# Minibinder mutations against a bacterial DUF1667 domain-containing protein

Target, the DUF1667 domain-containing protein: MNEAKTLTCIVCPIGCTIDIKKENNGFMINGNKCKRGEKYAIEELTAPKRIVTTTVKVNNSVHPVVSVKTSEPVPKEKIFDIMEVISNTEVTAPVKIGDIIVKDILDTGVDIVATRNAKEI

Starting binder: GPKVDFFLKVLDEMGISKDIQKKLKKIFLFNYKMNPKSIELIKSKETMSHFIENRIKYQLDLPPYHQ

Backbone model:
Amino acid sequence: MNEAKTLTCIVCPIGCTIDIKKENNGFMINGNKCKRGEKYAIEELTAPKRIVTTTVKVNNSVHPVVSVKTSEPVPKEKIFDIMEVISNTEVTAPVKIGDIIVKDILDTGVDIVATRNAKEI
Amino acid sequence: GPKVDFFLKVLDEMGISKDIQKKLKKIFLFNYKMNPKSIELIKSKETMSHFIENRIKYQLDLPPYHQ
């Protein structure tokens, strides 16, 4: 929800509980102890991003699937479309960790990369 | 369903805390909803364990579960 949120700040060991709400002239932020916590809270409220992990079907391997992840966090609102692309993707062994499975998915500048090996039969 | 039951059984055997199991179940169900063909191919304990470890490492942003 973009208007108000309660967060735990992850930028330092203190782990501040931050309440943030969008106002007409900016943000109302409470609970942060530093400027970095303020920035974190604003970004989480306005532009949340996430790493996505899933599996992809593998052909020509004893392994039926290979685990994959996004190379960088992607916008939260794109996750459903990203999962749809991945769900229709297959790969053929061999697959090595770090291999790009889908390049620049949905024009995000982010790749889908393998996080496990899959040897060929 | 049977795939969810298999997932939960492997979670228990791995000794993962109940709090982490709850988070992993949400991730598994999302993956099953959005990518069912891939999830249905997971049939062995070894493959399911690797699925779980990958989510712990990359999606929960936690160290490996046995460290």

All structures and binding effects described here were computed, and none were measured.

## F30R

The first candidate put arginine in place of Phe30, which rested against target Ile79, Phe80 and Met83 from binder helix 2. The change was predicted to hurt binding and was dropped. Arg30 found no stable partner, and binder Arg55 lost its contacts with target Thr54. A charged side chain probably suited this hydrophobic patch poorly.

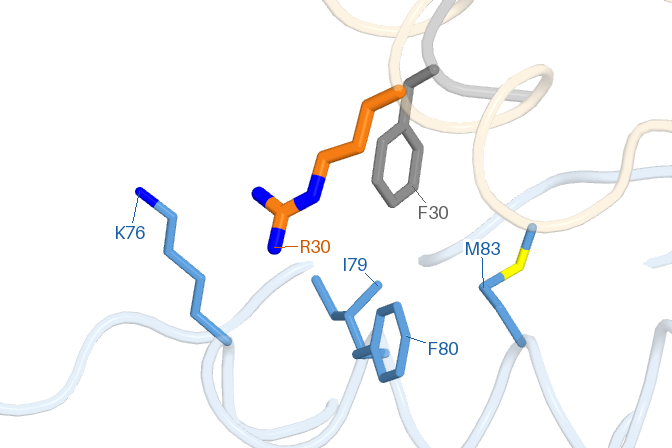
F30R beside target Ile79, Phe80 and Met83, with the old side chain gray, the new one orange and target residues blue. Each close-up shows one of several predicted models, with close polar atoms joined by dashes; the text goes by what most predictions agree on, which may be fewer bonds.

## N31Q, H50F and Q59F

Binder Asn31 hydrogen-bonded to target Thr54 and the Thr53 backbone, while His50 and Gln59, on binder helix 4, bonded to target Arg116 and Thr53 respectively. Relative to the starting design, these mutations were predicted to strongly disfavor complex formation. The candidate could not be placed reliably on the target. Disrupted hydrogen bonds were a plausible cause, but no single mutation could be blamed.

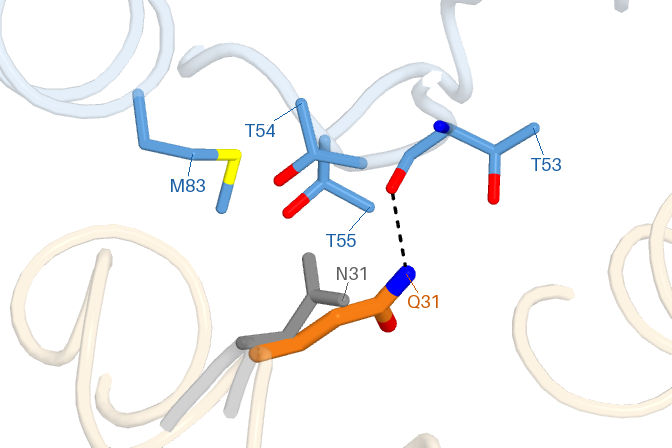
N31Q near target Thr53, Thr54, Thr55 and Met83.

## I39L, L41F and I42Q

Leu41, on binder helix 3, lay against target Lys57 and Val65, while binder Ile39 and Ile42 grazed target Thr55 and Val65 respectively. After the three mutations, predicted affinity was much lower. No dependable binding arrangement emerged, so contacts could not explain the loss.

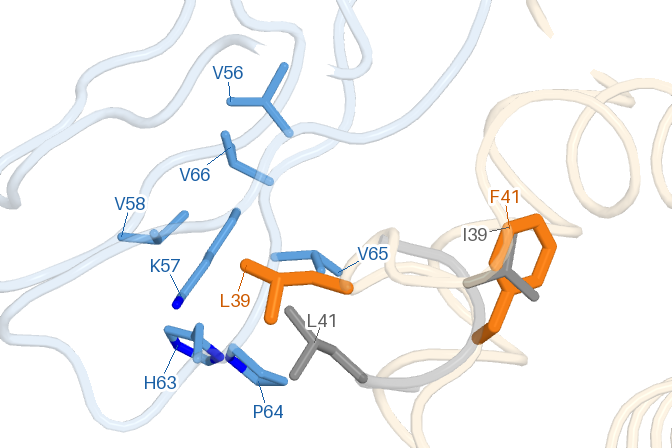
L41F and I39L laid onto the earlier design's pose, near target Val56, Lys57 and Val65.

## S38V

Ser38, on binder helix 3, hydrogen-bonded to both the backbone and side chain of target Thr55. The S38V change was predicted to hurt binding severely, and the binder's placement became uncertain. Valine lacks a hydroxyl and adds bulk, either of which could have upset this close polar contact.

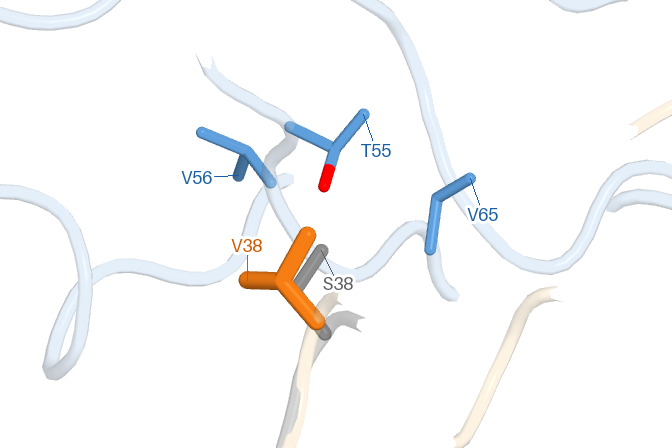
S38V laid onto the earlier design's pose, near target Thr55, Val56 and Val65.

## M34I, L41M and I42V

Met34, on binder helix 2, touched target Phe80 and Met83. Binder Leu41 met target Lys57 and Val65, and binder Ile42 brushed the latter. Compared with the starting design, the mutations seemed in the model to strongly disfavor complex formation. No convincing complex resulted. All three side chains stayed hydrophobic, suggesting that shape mattered at one or more of these sites.

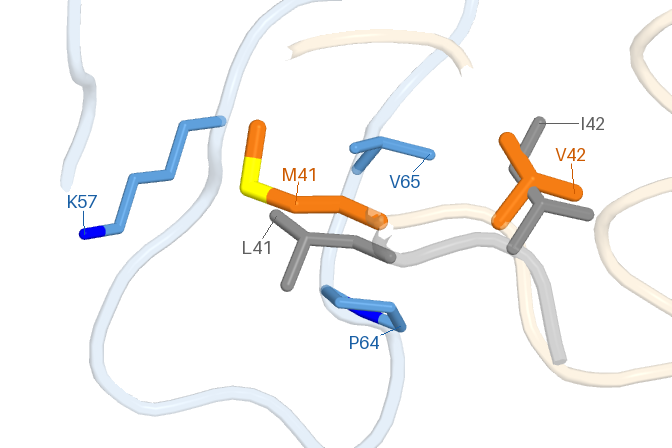
L41M and I42V near target Lys57, Pro64 and Val65.

## Y58F

Tyr58, on binder helix 4, leaned on target Lys69 and Thr115. After Y58F, predicted affinity was about the same, and tyrosine was retained. Phenylalanine kept both contacts, so the hydroxyl probably contributed little.

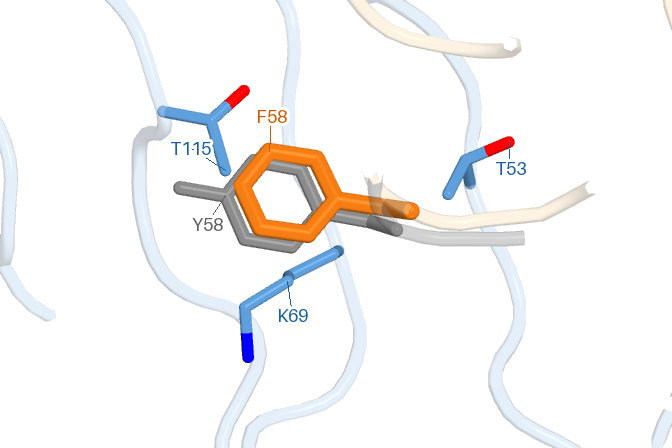
Y58F near target Thr53, Lys69 and Thr115.

## S38I

This candidate replaced binder Ser38, the hydrogen-bond partner of target Thr55, with isoleucine. The change was predicted to hurt binding badly. As with valine, no reliable placement was found, supporting the inference that this site needed a small, hydrogen-bonding side chain.

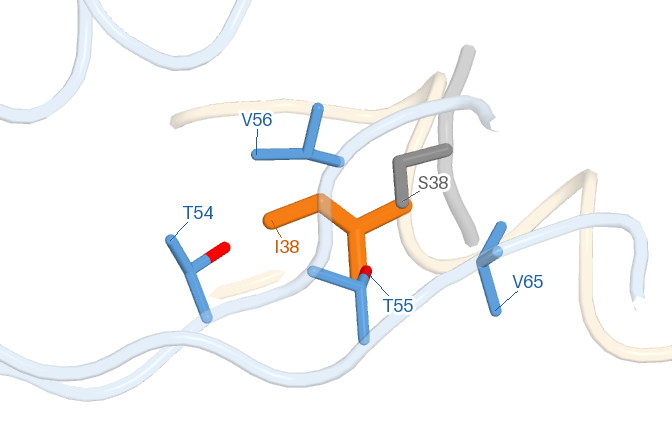
S38I laid onto the earlier design's pose, near target Thr54, Thr55 and Val56.

## Q59Y

Binder Gln59 hydrogen-bonded to target Thr53. Relative to the starting design, Q59Y seemed to leave modelled complex formation essentially unaffected, and it was not adopted. Tyr59 lay against target Thr53 instead. Elsewhere, binder Thr47 reached target Pro64 and binder Arg55 bonded to target Ser67, while binder Ser38 lost its bond to the target Thr55 backbone. The gains and losses may have cancelled.

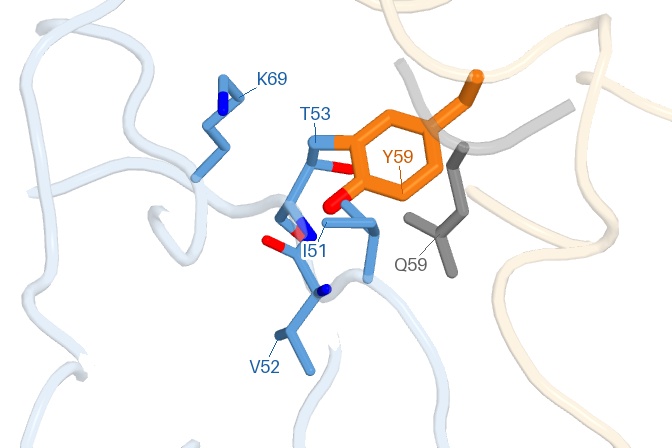
Q59Y near target Ile51, Val52, Thr53 and Lys69.

## L62N

Leu62, in the loop after binder helix 4, had no lasting target contact. After L62N, predicted affinity was higher, making this the best design so far. Asn62 lightly touched target Arg50 and Ile51. Binder Ile42 and Thr47 settled against target Val65 and Pro64 respectively, and binder Arg55 bonded to target Ser67. A polar residue may have suited the neighborhood of target Arg50, though such faint contact hardly explained the gain.

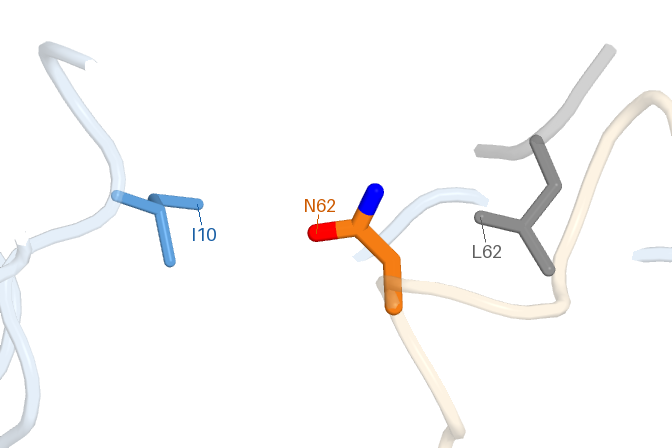
L62N with target Ile10, the old binder laid onto the new pose.

## N54D, R55M and Y58E

On binder helix 4, Asn54 touched target Ser67 and bonded to target Thr115. Binder Arg55 hydrogen-bonded to target Thr53, Ser67 and the Thr54 backbone, and binder Tyr58 lay on target Lys69 and Thr115. The combined change was predicted to help binding and was carried forward with L62N.

Binder Asp54 kept the bond to target Thr115 and formed a salt bridge with target Arg116. Binder Glu58 formed another with target Lys69 and lay against target Ile51 and Thr53. Binder Met55 only grazed target Thr53, while binder Ser38 gained a bond to the target Val56 backbone. Better charge matching with this basic surface probably outweighed the lost arginine hydrogen bonds, although none of the mutations was tested alone.

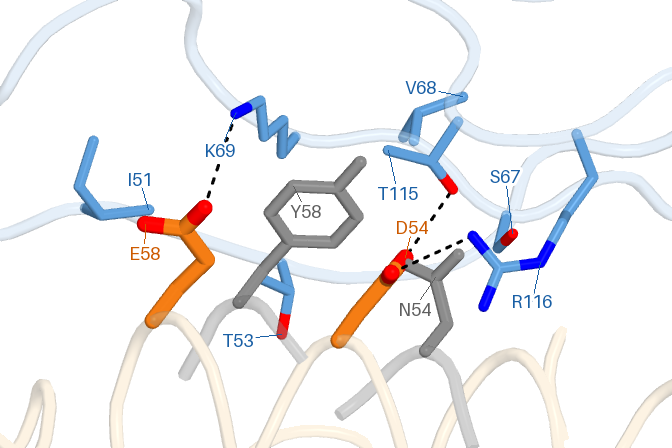
N54D and Y58E near target Thr53, Lys69, Thr115 and Arg116.

## M55T

Binder Met55 made only glancing contact with target Thr53. Relative to the best design so far, M55T seemed to leave predicted complex formation about the same, so methionine stayed. The new threonine hydrogen-bonded to target Thr53 and binder Gln59 met target Val52, but the binder His50 backbone lost its bond to target Arg116, perhaps an even trade.

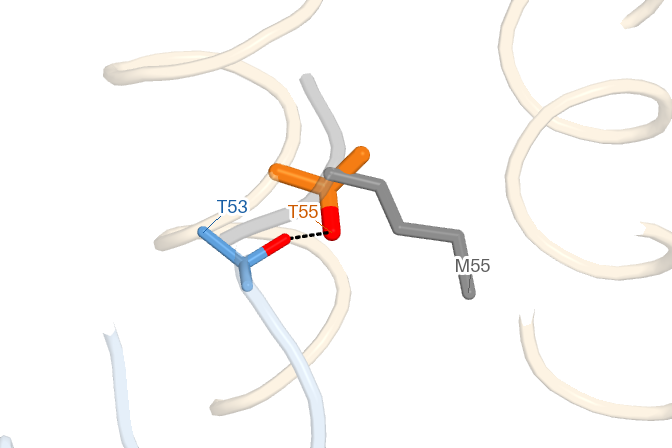
M55T beside target Thr53.

## H50F, D54N and Q67S

Binder His50 and Asp54 both engaged target Arg116, and the backbone of the binder's terminal Gln67 bonded to target Lys5. After the three mutations, predicted affinity was lower, and they were discarded. Binder Phe50 rested on target Ser67, Thr115 and Arg116, and the terminal bond survived. Binder Asn54 still bonded to target Thr115, but the salt bridges from binder positions 53 and 54 to target Arg116 vanished, as did binder Gln59's bond to target Thr53. Lost charge pairing was a likely cause, though D54N was not isolated.

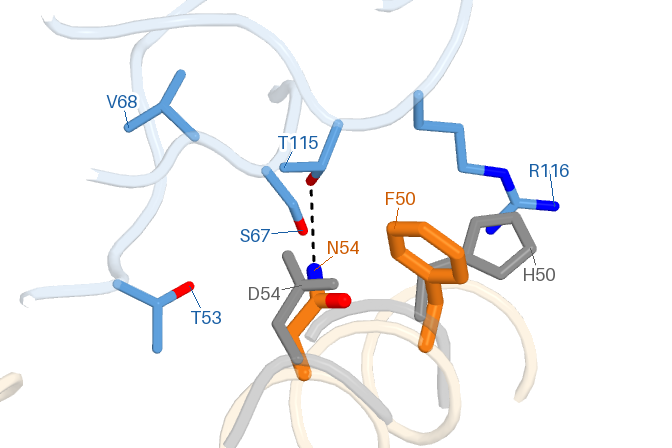
D54N and H50F near target Ser67, Thr115 and Arg116.

## S38M, I39Y and E58L

Binder Ser38 bonded to target Thr55 and Val56, binder Ile39 skimmed target Thr55, and binder Glu58 paired with target Lys69. The triple change was predicted to hurt binding greatly. The model gave no trustworthy complex. This fitted the earlier replacements of Ser38, although the removed charge or the bulky tyrosine could also have contributed.

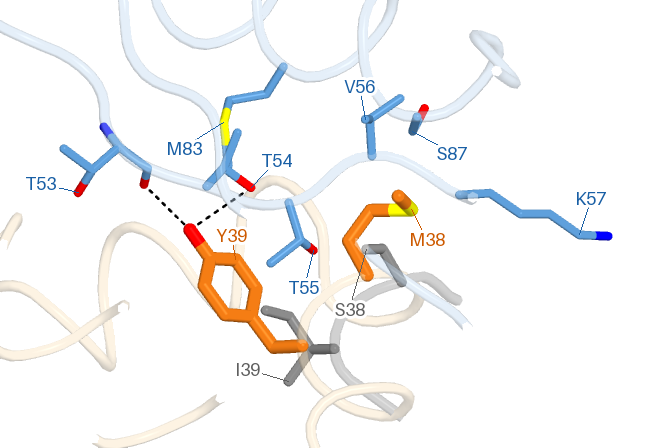
S38M and I39Y near target Thr54, Thr55, Val56 and Lys57.

## I39M

Binder Ile39 scarcely reached target Thr55. Against the best design so far, I39M seemed to make little difference to modelled complex formation and was not kept. Methionine made fuller contact with that threonine, apparently too small a gain to matter.

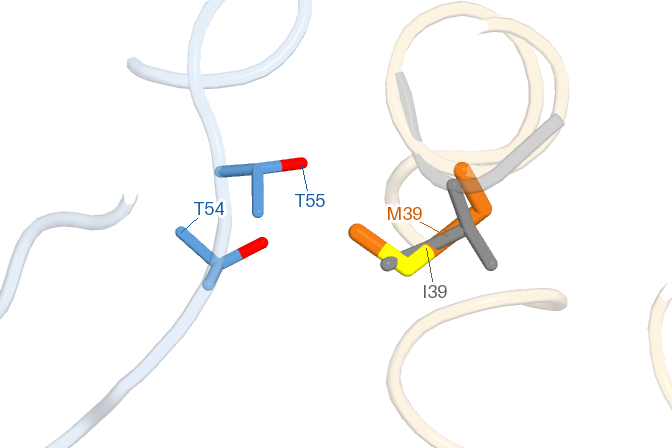
I39M near target Thr54 and Thr55.

## F51L

Phe51, on binder helix 4, lay across target Thr53, Thr54 and Thr55. After F51L, predicted affinity was higher, and the mutation was kept. Leucine touched only target Thr54, and the binder His50 backbone lost its bond to target Arg116. The contacts did not explain the improvement, though a smaller side chain may have fitted more easily against this strand.

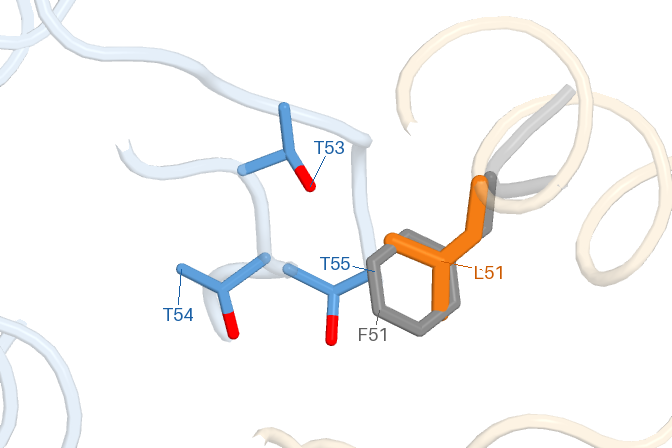
F51L near target Thr53, Thr54 and Thr55.

## G1D

Gly1, at the binder's N terminus, had no persistent target contact. The G1D change was predicted to be roughly neutral for binding and was left out. Aspartate found no partner either, which probably accounted for the result.

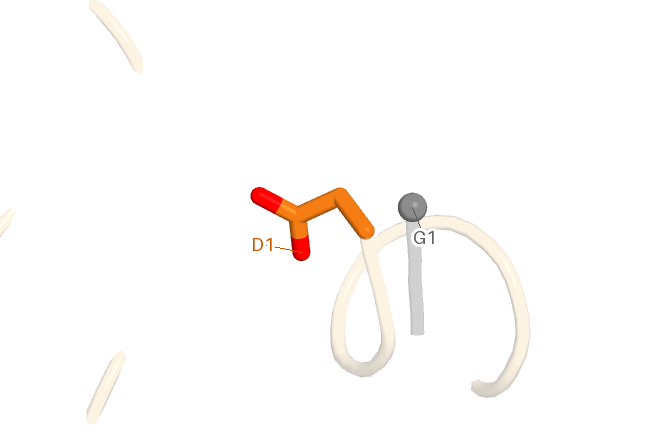
G1D, with no target residue close enough to be drawn.

## The final design and what the target favors

The best design overall carried F51L, N54D, R55M, Y58E and L62N. It had a confidently modelled interface and was predicted to bind far better than the starting design.

Final binder: GPKVDFFLKVLDEMGISKDIQKKLKKIFLFNYKMNPKSIELIKSKETMSHLIEDMIKEQLDNPPYHQ

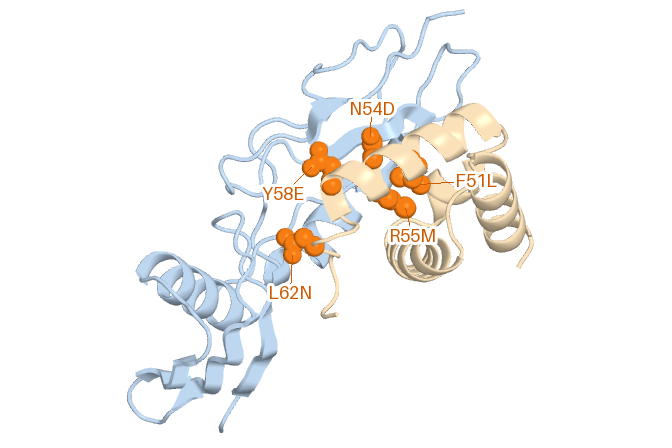
The final complex, with the target pale blue, the binder pale orange and side chains that differ from the start as orange spheres.

The predictions favored a polar center, with binder Asn31, Asn35, Ser38 and Gln59 hydrogen-bonding along the target strand from Thr53 to Val56. Hydrophobic side chains flanked it: binder Phe30 and Met34 on the target's Ile79, Phe80 and Met83 patch, and binder Leu41 on target Lys57 and Val65. They also favored an acidic face on binder helix 4, with Glu53 and Asp54 meeting target Arg116 and binder Glu58 meeting target Lys69, along with leucine at binder position 51 and asparagine at 62.

The single substitutions tried at binder positions 1, 39, 55, 58 and 59 were tolerated without benefit. The predictions argued against arginine at 30 and strongly against larger, nonpolar residues at 38. Combined mutations also suggested caution in reshaping the binder around Leu41, replacing several hydrogen-bonding residues at once, or removing the acidic side chains.